The target is a PadR family transcriptional regulator from Thermoprotei.

Target sequence: MTLREEPPLRRLKKKTGVECLWIYILAYLKSRDRYPYEIIHIIREKHGFDPGLVLPYVVFKKLEKANYVVSKTIGNRKYYSITDKGRRLLEDGLKYLEELVNSLKEAD

Starting binder sequence: SEERKEELVRYLKRQIAILERILARLEAKRDPEFIASIDLFIEQIIADVVQKKFDAEDRGELTDELKALFAKAKRLLNEIDKLMQ

Predicted starting complex, target first:
Amino acid sequence: MTLREEPPLRRLKKKTGVECLWIYILAYLKSRDRYPYEIIHIIREKHGFDPGLVLPYVVFKKLEKANYVVSKTIGNRKYYSITDKGRRLLEDGLKYLEELVNSLKEAD
Amino acid sequence: SEERKEELVRYLKRQIAILERILARLEAKRDPEFIASIDLFIEQIIADVVQKKFDAEDRGELTDELKALFAKAKRLLNEIDKLMQ
């Protein structure tokens, strides 16, 4: 934690960060299979927030149950792979965010 | 079943005892070699605890005792992870 932010911005970052983990997870599975603890470290490093230890595993399980990802044990780690359904969800999510940002920038 | 719920209680108590010993060791001394040696084990416990909670929820088997044990395991894992960073 570095500097305190204005409360509305802090809430926005929470709502688009830790409360929206599925999009980060799918994004980092797009290029290769990964295990959850690896993705937790990536999120901390690249996006500057701590998703916690347990919540990401719960989100992985929910994504798997809905067939957005599948898992396979390699060695002693459970790796996840994004499915075609997961790729479409990621693409839809990114498109939604892009359109939202553009719309708000164009607001009169 | 009652037997499955009792086995889960025993499993969680055993994991909690192990996690408590790991936490105590990390609190006494932050040892990078020890941290490296437990990384995979901690990841496996997190994954297993989450899976077991999810399975128990699906079966409608989360008693108040199990909820408390899962919460305690979660708190210990969070503390350990913080010290491993």

All structures and changes in binding described here are computed predictions, and none has been measured.

## Trial 1: Q44->K

With Q44->K in helix 2 of the binder, predicted affinity is about the same. The glutamine hydrogen-bonds to the backbone of target N76, whereas the lysine only grazes that residue. Losing this bond appears to cost little. The starting design remains the best design so far.

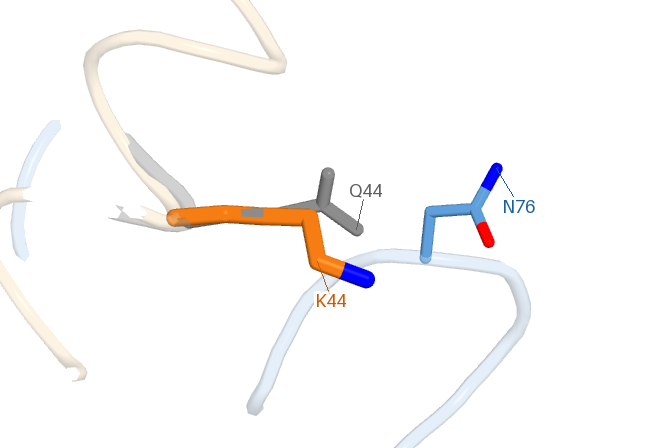
Close-up of Q44->K beside target N76, with the old side chain in gray, the new one in orange and target residues in blue. Here and below, any dashes link polar atoms that lie close in one sampled model; some don't hold up in repeat predictions, and the text doesn't count them.

## Trial 2: E43->Q and D81->P

The binder carrying E43->Q in helix 2 and D81->P in helix 3 ranks lower. Originally, E43 rests against target Y37 and hydrogen-bonds to Y57, while D81 hydrogen-bonds to target Y37, forms a salt bridge with R44 and touches L53. The variant cannot be placed reliably on the target. Proline removes a charge and tends to disrupt helices, which could explain the result, but the two mutations are not separated here. Neither is kept.

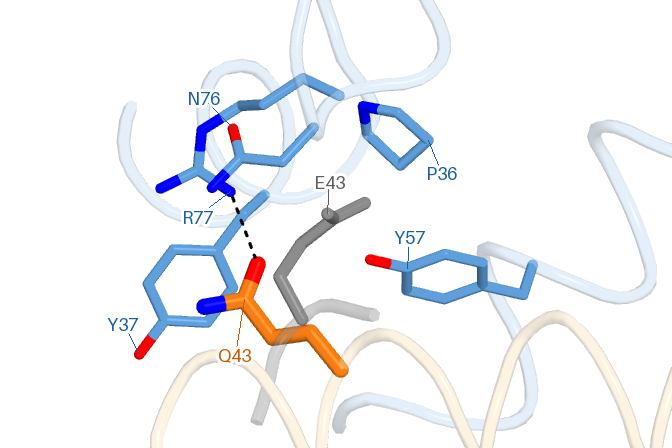
Close-up of E43->Q with target P36, Y37, Y57, N76 and R77.

## Trial 3: L77->Y

L77->Y, in helix 3, is predicted to weaken binding greatly. The binder's leucine makes only light contact with target L53, and with tyrosine the binding mode becomes uncertain. So little contact is at stake that the likelier cause is a lack of room for the larger ring. Leucine stays.

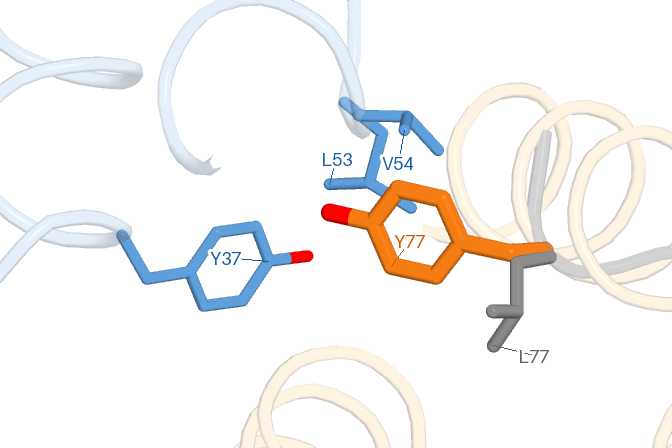
L77->Y laid onto the earlier design's pose, with target Y37, L53 and V54.

## Trial 4: D58->A

D58->A, in helix 2, leaves the ranking essentially unchanged. The binder's aspartate just reaches target K65, and alanine has no persistent contact with the target. A glancing encounter between opposite charges seems to add little in this design. The mutation is not carried forward.

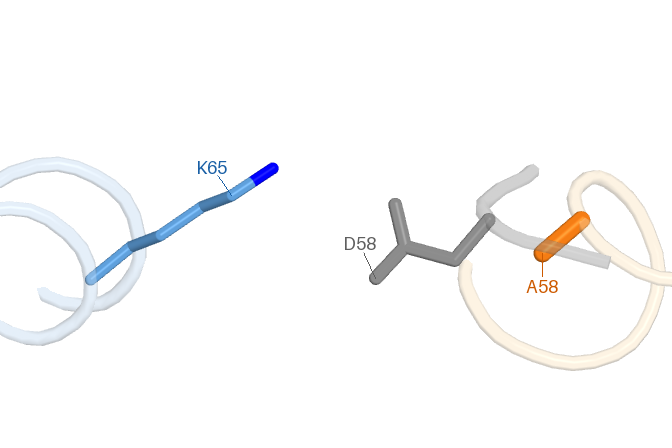
Close-up of D58->A with target K65.

## Trial 5: E43->Y

Predicted affinity is much lower with E43->Y. The binder loses the glutamate that lies against target Y37 and hydrogen-bonds to Y57, and no dependable arrangement of the complex emerges. A bulky, rigid ring may fit poorly beside these two tyrosines, where a slender polar side chain can adapt. The starting design is retained.

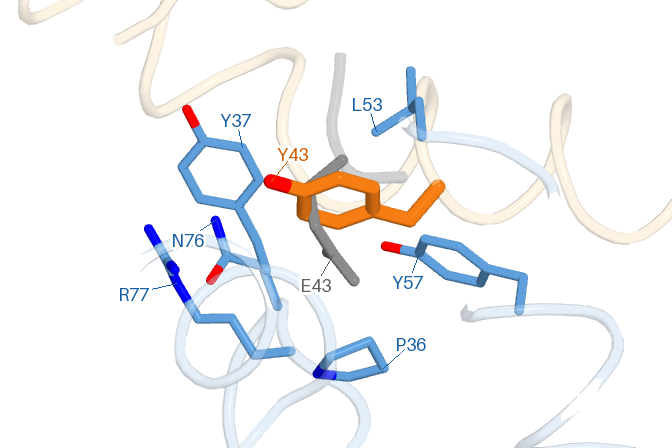
Close-up of E43->Y with target P36, Y37, L53, Y57, N76 and R77.

## Trial 6: K5->M and A17->P

Together, K5->M and A17->P in helix 1 have no clear effect on predicted binding. Neither position holds a contact with the target before or after mutation, although binder Q51 now also leans against target K61. The result is consistent with helix 1 lying outside the interface, but does not establish that a real helix would tolerate the proline. Both mutations are dropped.

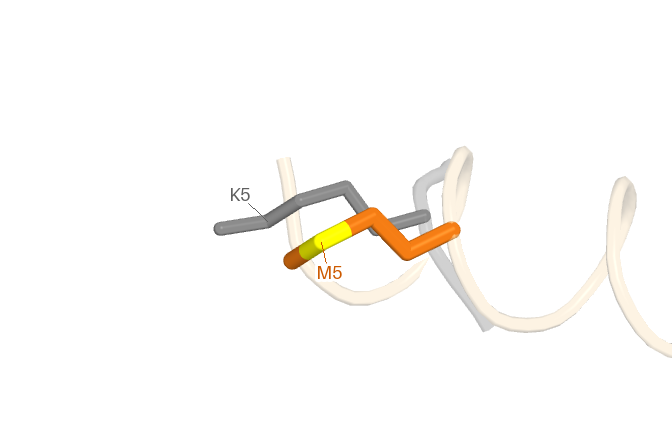
Close-up of K5->M, with no target residue near enough to be drawn.

## Trial 7: I46->E

With I46->E in helix 2, the design ranks far lower. The binder's isoleucine sits against target L53 and Y57, and the glutamate variant has no well-defined position on the target. Placing a carboxylate on this largely nonpolar surface would strip it of water without supplying a positive partner, a plausible reason for the drop. The mutation is discarded.

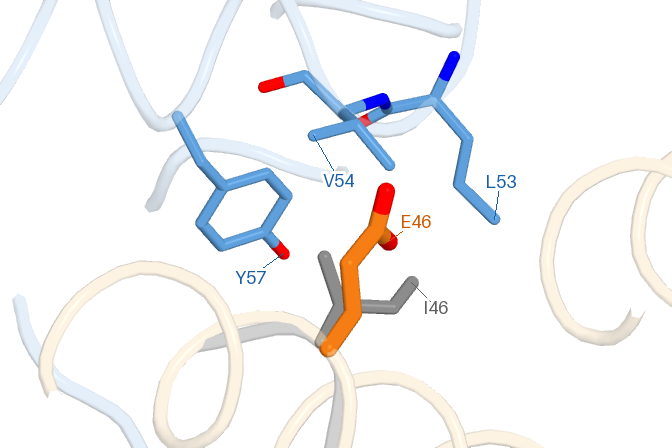
I46->E laid onto the earlier design's pose, with target L53, V54 and Y57.

## Trial 8: I46->T and V50->D

Combining I46->T and V50->D is predicted to weaken binding sharply. These binder residues lie one turn apart on helix 2, with I46 covering target L53 and Y57 and V50 covering Y57 and V58. The variant's placement is unreliable. Both mutations put polar groups into a hydrophobic contact, so either or both could be responsible. Neither is adopted.

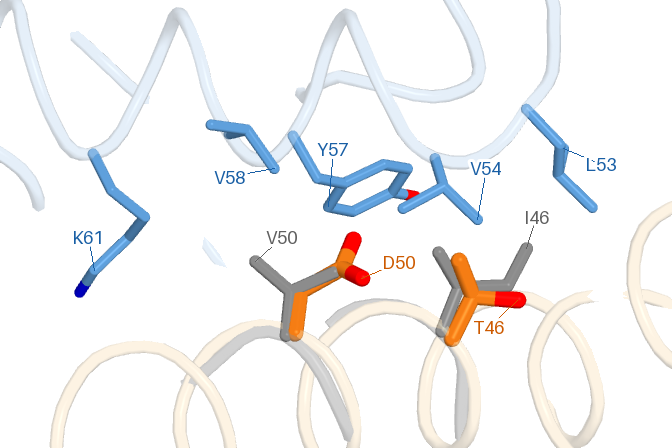
I46->T and V50->D laid onto the earlier design's pose, with target L53, V54, Y57, V58 and K61.

## Trial 9: E43->K

E43->K lowers predicted affinity. Glutamate's contacts with target Y37 and Y57 give way to a complex whose geometry is uncertain. Target R77 is nearby, so reversing the charge may introduce repulsion. The starting design is still the best design so far.

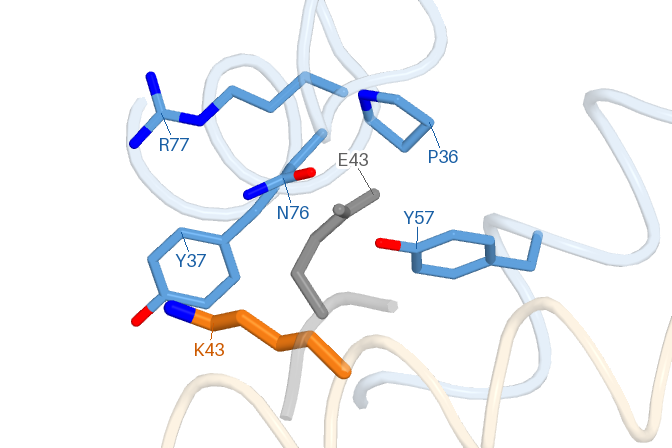
Close-up of E43->K with target P36, Y37, Y57, N76 and R77.

## Trial 10: E43->Q and A47->S

The pair E43->Q and A47->S, both in helix 2, is predicted to strengthen binding. Binder Q43 keeps the contact with target Y37 but hydrogen-bonds to R77 in place of Y57. S47 sits against target Y57, as alanine did. Elsewhere, binder F54 gains contact with target K62, and binder L77 with target V54, suggesting a small adjustment of the fit.

The gain cannot be assigned to either mutation alone. Because E43->Q is tolerated here, D81->P becomes the likelier cause of the drop in trial 2. This variant is now the best design so far.

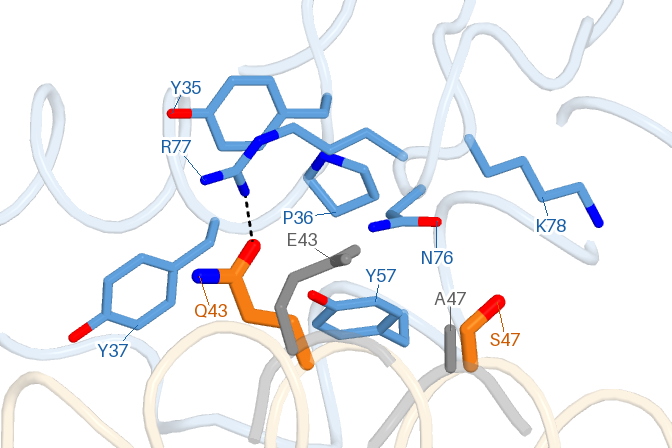
Close-up of E43->Q and A47->S with target Y35, P36, Y37, Y57, N76, R77 and K78.

## Trial 11: I46->W and S47->V

With I46->W and S47->V, predicted affinity falls steeply. Before mutation, both binder residues touch target Y57, and I46 also touches L53. Afterwards, the binder cannot be positioned with any certainty. Both replacements are hydrophobic but larger, so crowding around Y57 is a reasonable explanation, though their separate effects are unknown. The trial 10 design stands.

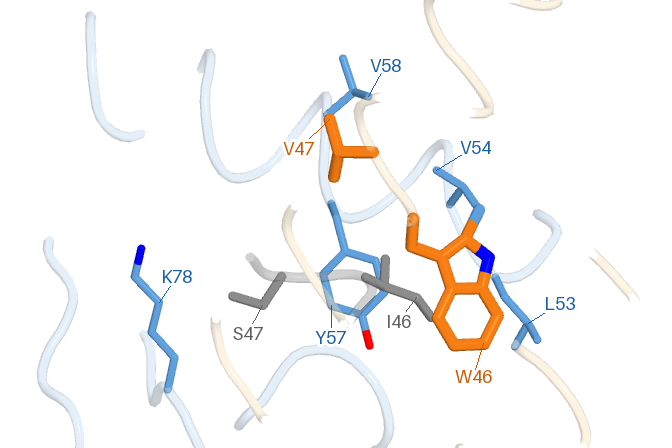
Close-up of I46->W and S47->V with target L53, V54, Y57, V58 and K78.

## Trial 12: Q51->D

The design ranks higher with Q51->D in helix 2. The binder's glutamine offers a hydrogen bond to target K61, whereas aspartate forms salt bridges with both K61 and K78. This single mutation probably helps by setting a negative charge where two lysines can share it. It is carried forward in the new best design so far.

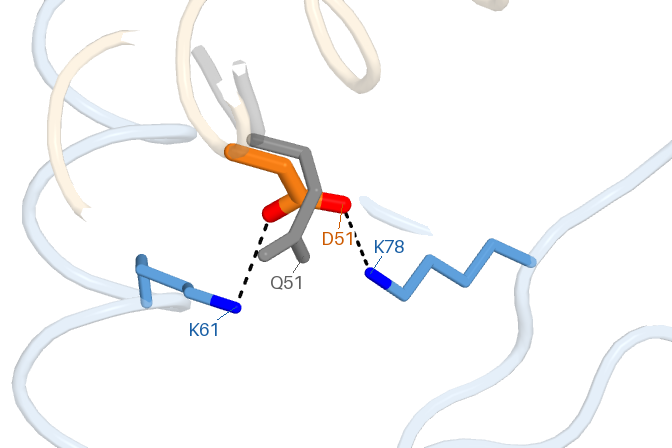
Close-up of Q51->D with target K61 and K78.

## Trial 13: F41->L and I46->V

F41->L and I46->V, both in helix 2, give a much higher predicted affinity. Binder position 41 has no lasting target contact with either side chain. V46 preserves isoleucine's contacts with target L53 and Y57 and adds V54, despite being one carbon smaller. In helix 3, binder L77 now rests on target L53, and binder N78 both touches target V54 and hydrogen-bonds to its backbone. Binder Q44 loses its bond to target N76.

The smaller side chains may let the two helices settle more closely around target L53 and V54. Although only V46 touches the target, L41 could contribute through the binder's internal packing, so the credit belongs to the pair. Both join the best design so far.

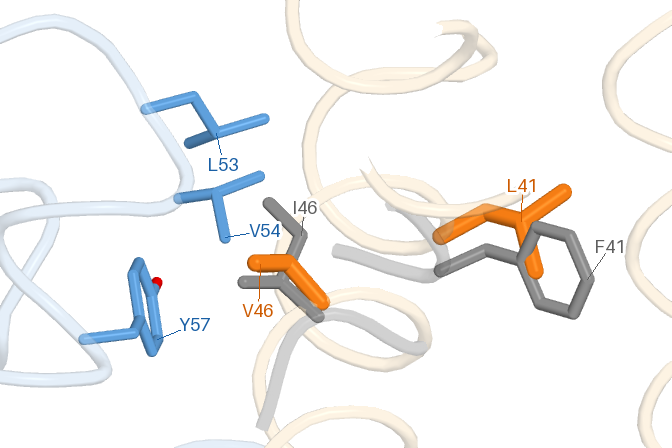
Close-up of I46->V and F41->L with target L53, V54 and Y57.

## Trial 14: D58->Y and Q85->W

Introducing D58->Y in helix 2 and Q85->W at the binder's C terminus is predicted to weaken binding. In the best design so far, D58 forms a salt bridge with target K65, while Q85 touches target R44 and hydrogen-bonds to D50. Y58 makes no sustained contact, and W85 lies against R44 and D50 without the hydrogen bond. Binder D81 gains a hydrogen bond to target Y37, but this apparently does not offset the polar interactions lost. The mutations, whose individual costs are unresolved, are not kept.

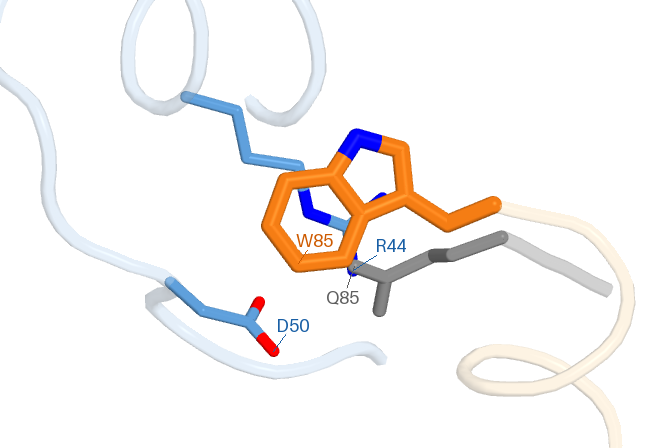
Close-up of Q85->W with target R44 and D50.

## Trial 15: Q43->E and K74->L

Predicted affinity hardly changes with Q43->E in helix 2 and K74->L in helix 3. Binder E43 still touches target Y37, and a salt bridge replaces glutamine's hydrogen bond to R77. L74 contacts target V54 just as lysine does, while binder L77 loses its contact with V54. Unless opposing effects cancel, position 43 accepts either the amide or the acid, and position 74 gains little from a fully nonpolar side chain. The trial 13 design is retained.

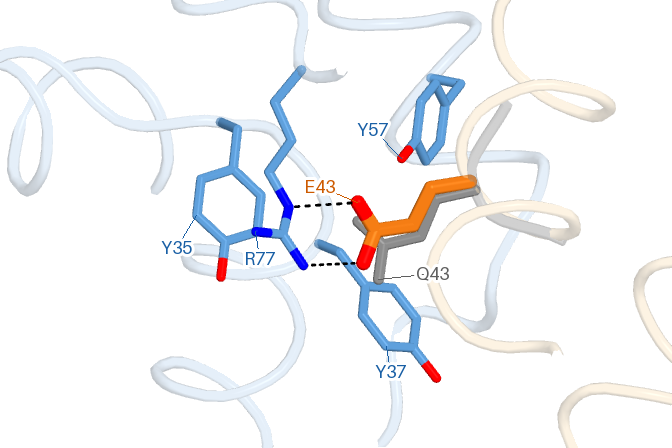
Close-up of Q43->E with target Y35, Y37, Y57 and R77.

## Trial 16: I42->Y and K74->E

The variant with I42->Y in helix 2 and K74->E in helix 3 ranks about level with the best design so far. Binder I42 only brushes target L53, whereas Y42 rests against it and hydrogen-bonds to Y37. E74 maintains the contact with target V54, presumably through its carbon chain. Binder Q44 and D81 gain hydrogen bonds to the target's N76 backbone and Y37, respectively, and binder L77 loses contact with target V54. The added bonds bring no net predicted benefit, and neither mutation is adopted.

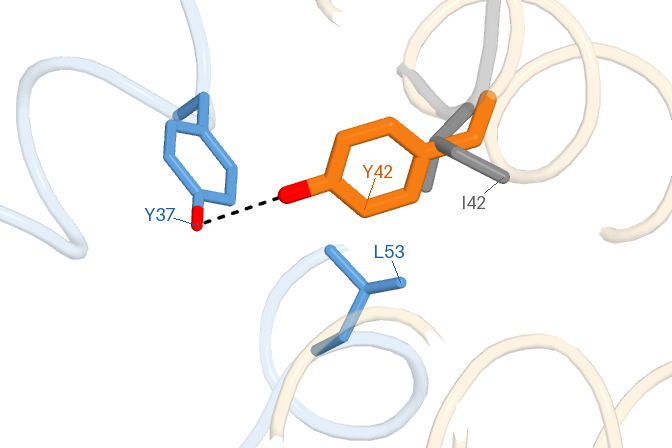
Close-up of I42->Y with target Y37 and L53.

## Trial 17: N78->F

N78->F, in helix 3, makes predicted affinity far lower. The binder's asparagine lies against target V54 and hydrogen-bonds to its backbone, while phenylalanine holds no consistent contact. Binder Q44 recovers its bond to the backbone of target N76, without rescuing the design. Although V54 is hydrophobic, its backbone seems to call for a compact polar partner, a role the aromatic ring cannot fill. Asparagine stays.

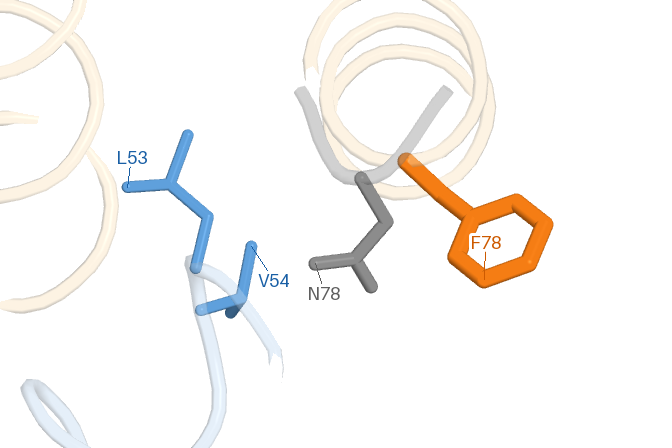
Close-up of N78->F with target L53 and V54.

## Trial 18: I42->L

I42->L is predicted to leave binding much as it was. The binder's leucine makes fuller contact with target L53 than isoleucine does. As in trial 16, closer contact from this position brings no clear gain, suggesting that it is peripheral. The mutation is not carried forward.

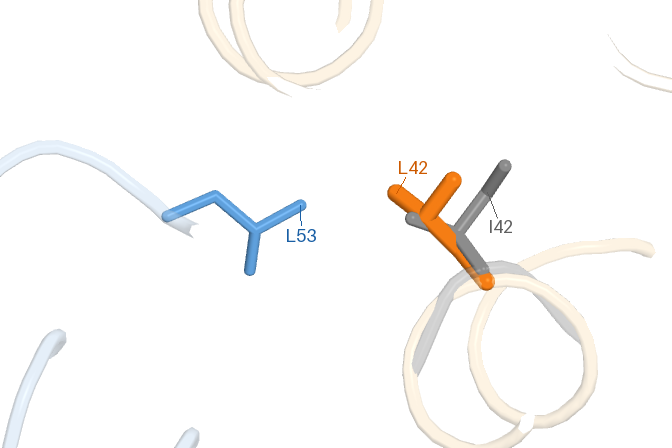
Close-up of I42->L with target L53.

## The final design

The best design overall is that of trial 13, which carries F41->L, E43->Q, I46->V, A47->S and Q51->D. It ranks far higher than the starting design, and its interface is predicted with confidence.

Final binder sequence: SEERKEELVRYLKRQIAILERILARLEAKRDPEFIASIDLLIQQIVSDVVDKKFDAEDRGELTDELKALFAKAKRLLNEIDKLMQ

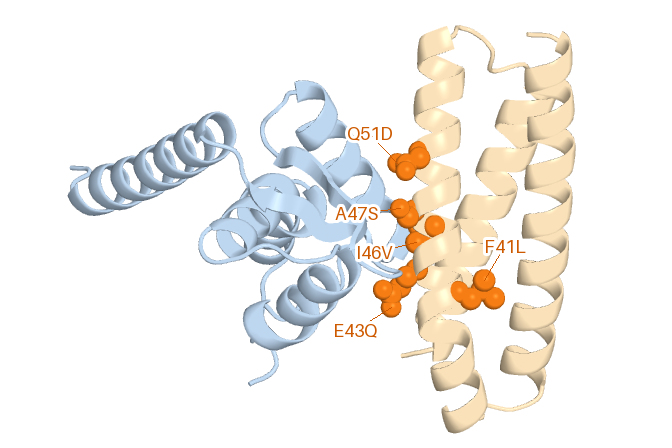
The whole final complex, with the target in pale blue, the binder in pale orange and side chains that differ from the start as orange spheres.

## What the predictions favor

At the center, the predictions favor compact side chains against target L53, V54, Y57 and V58. Binder V46 and V50 supply nonpolar contact from helix 2, with the small S47 alongside and L77 contributing from helix 3. Binder N78 adds a hydrogen bond to the backbone of target V54. Further out, binder F54 lies across target V58, K61, K62 and K65, and binder L40 meets target N76 and R77.

Around this center, the target's basic residues suit acidic or neutral polar partners. The clearest case is binder D51, between target K61 and K78. Glutamine or glutamate at binder position 43 can engage target R77, while binder D58 pairs with target K65 and binder D81 with target R44. Binder Q85 hydrogen-bonds to target D50. Binder positions 42 and 74 appear permissive, and the hydrogen bond from Q44 seems dispensable.

The predictions disfavor aromatic bulk at binder positions 43, 77 and 78, lysine at 43 and glutamate at 46. Evidence from paired mutations also argues against making 46 and 50 polar, enlarging 46 and 47, placing aromatics at 58 and 85, or putting proline at 81. Overall, they favor a close fit over the hydrophobic patch, bordered by well-placed charges and hydrogen bonds.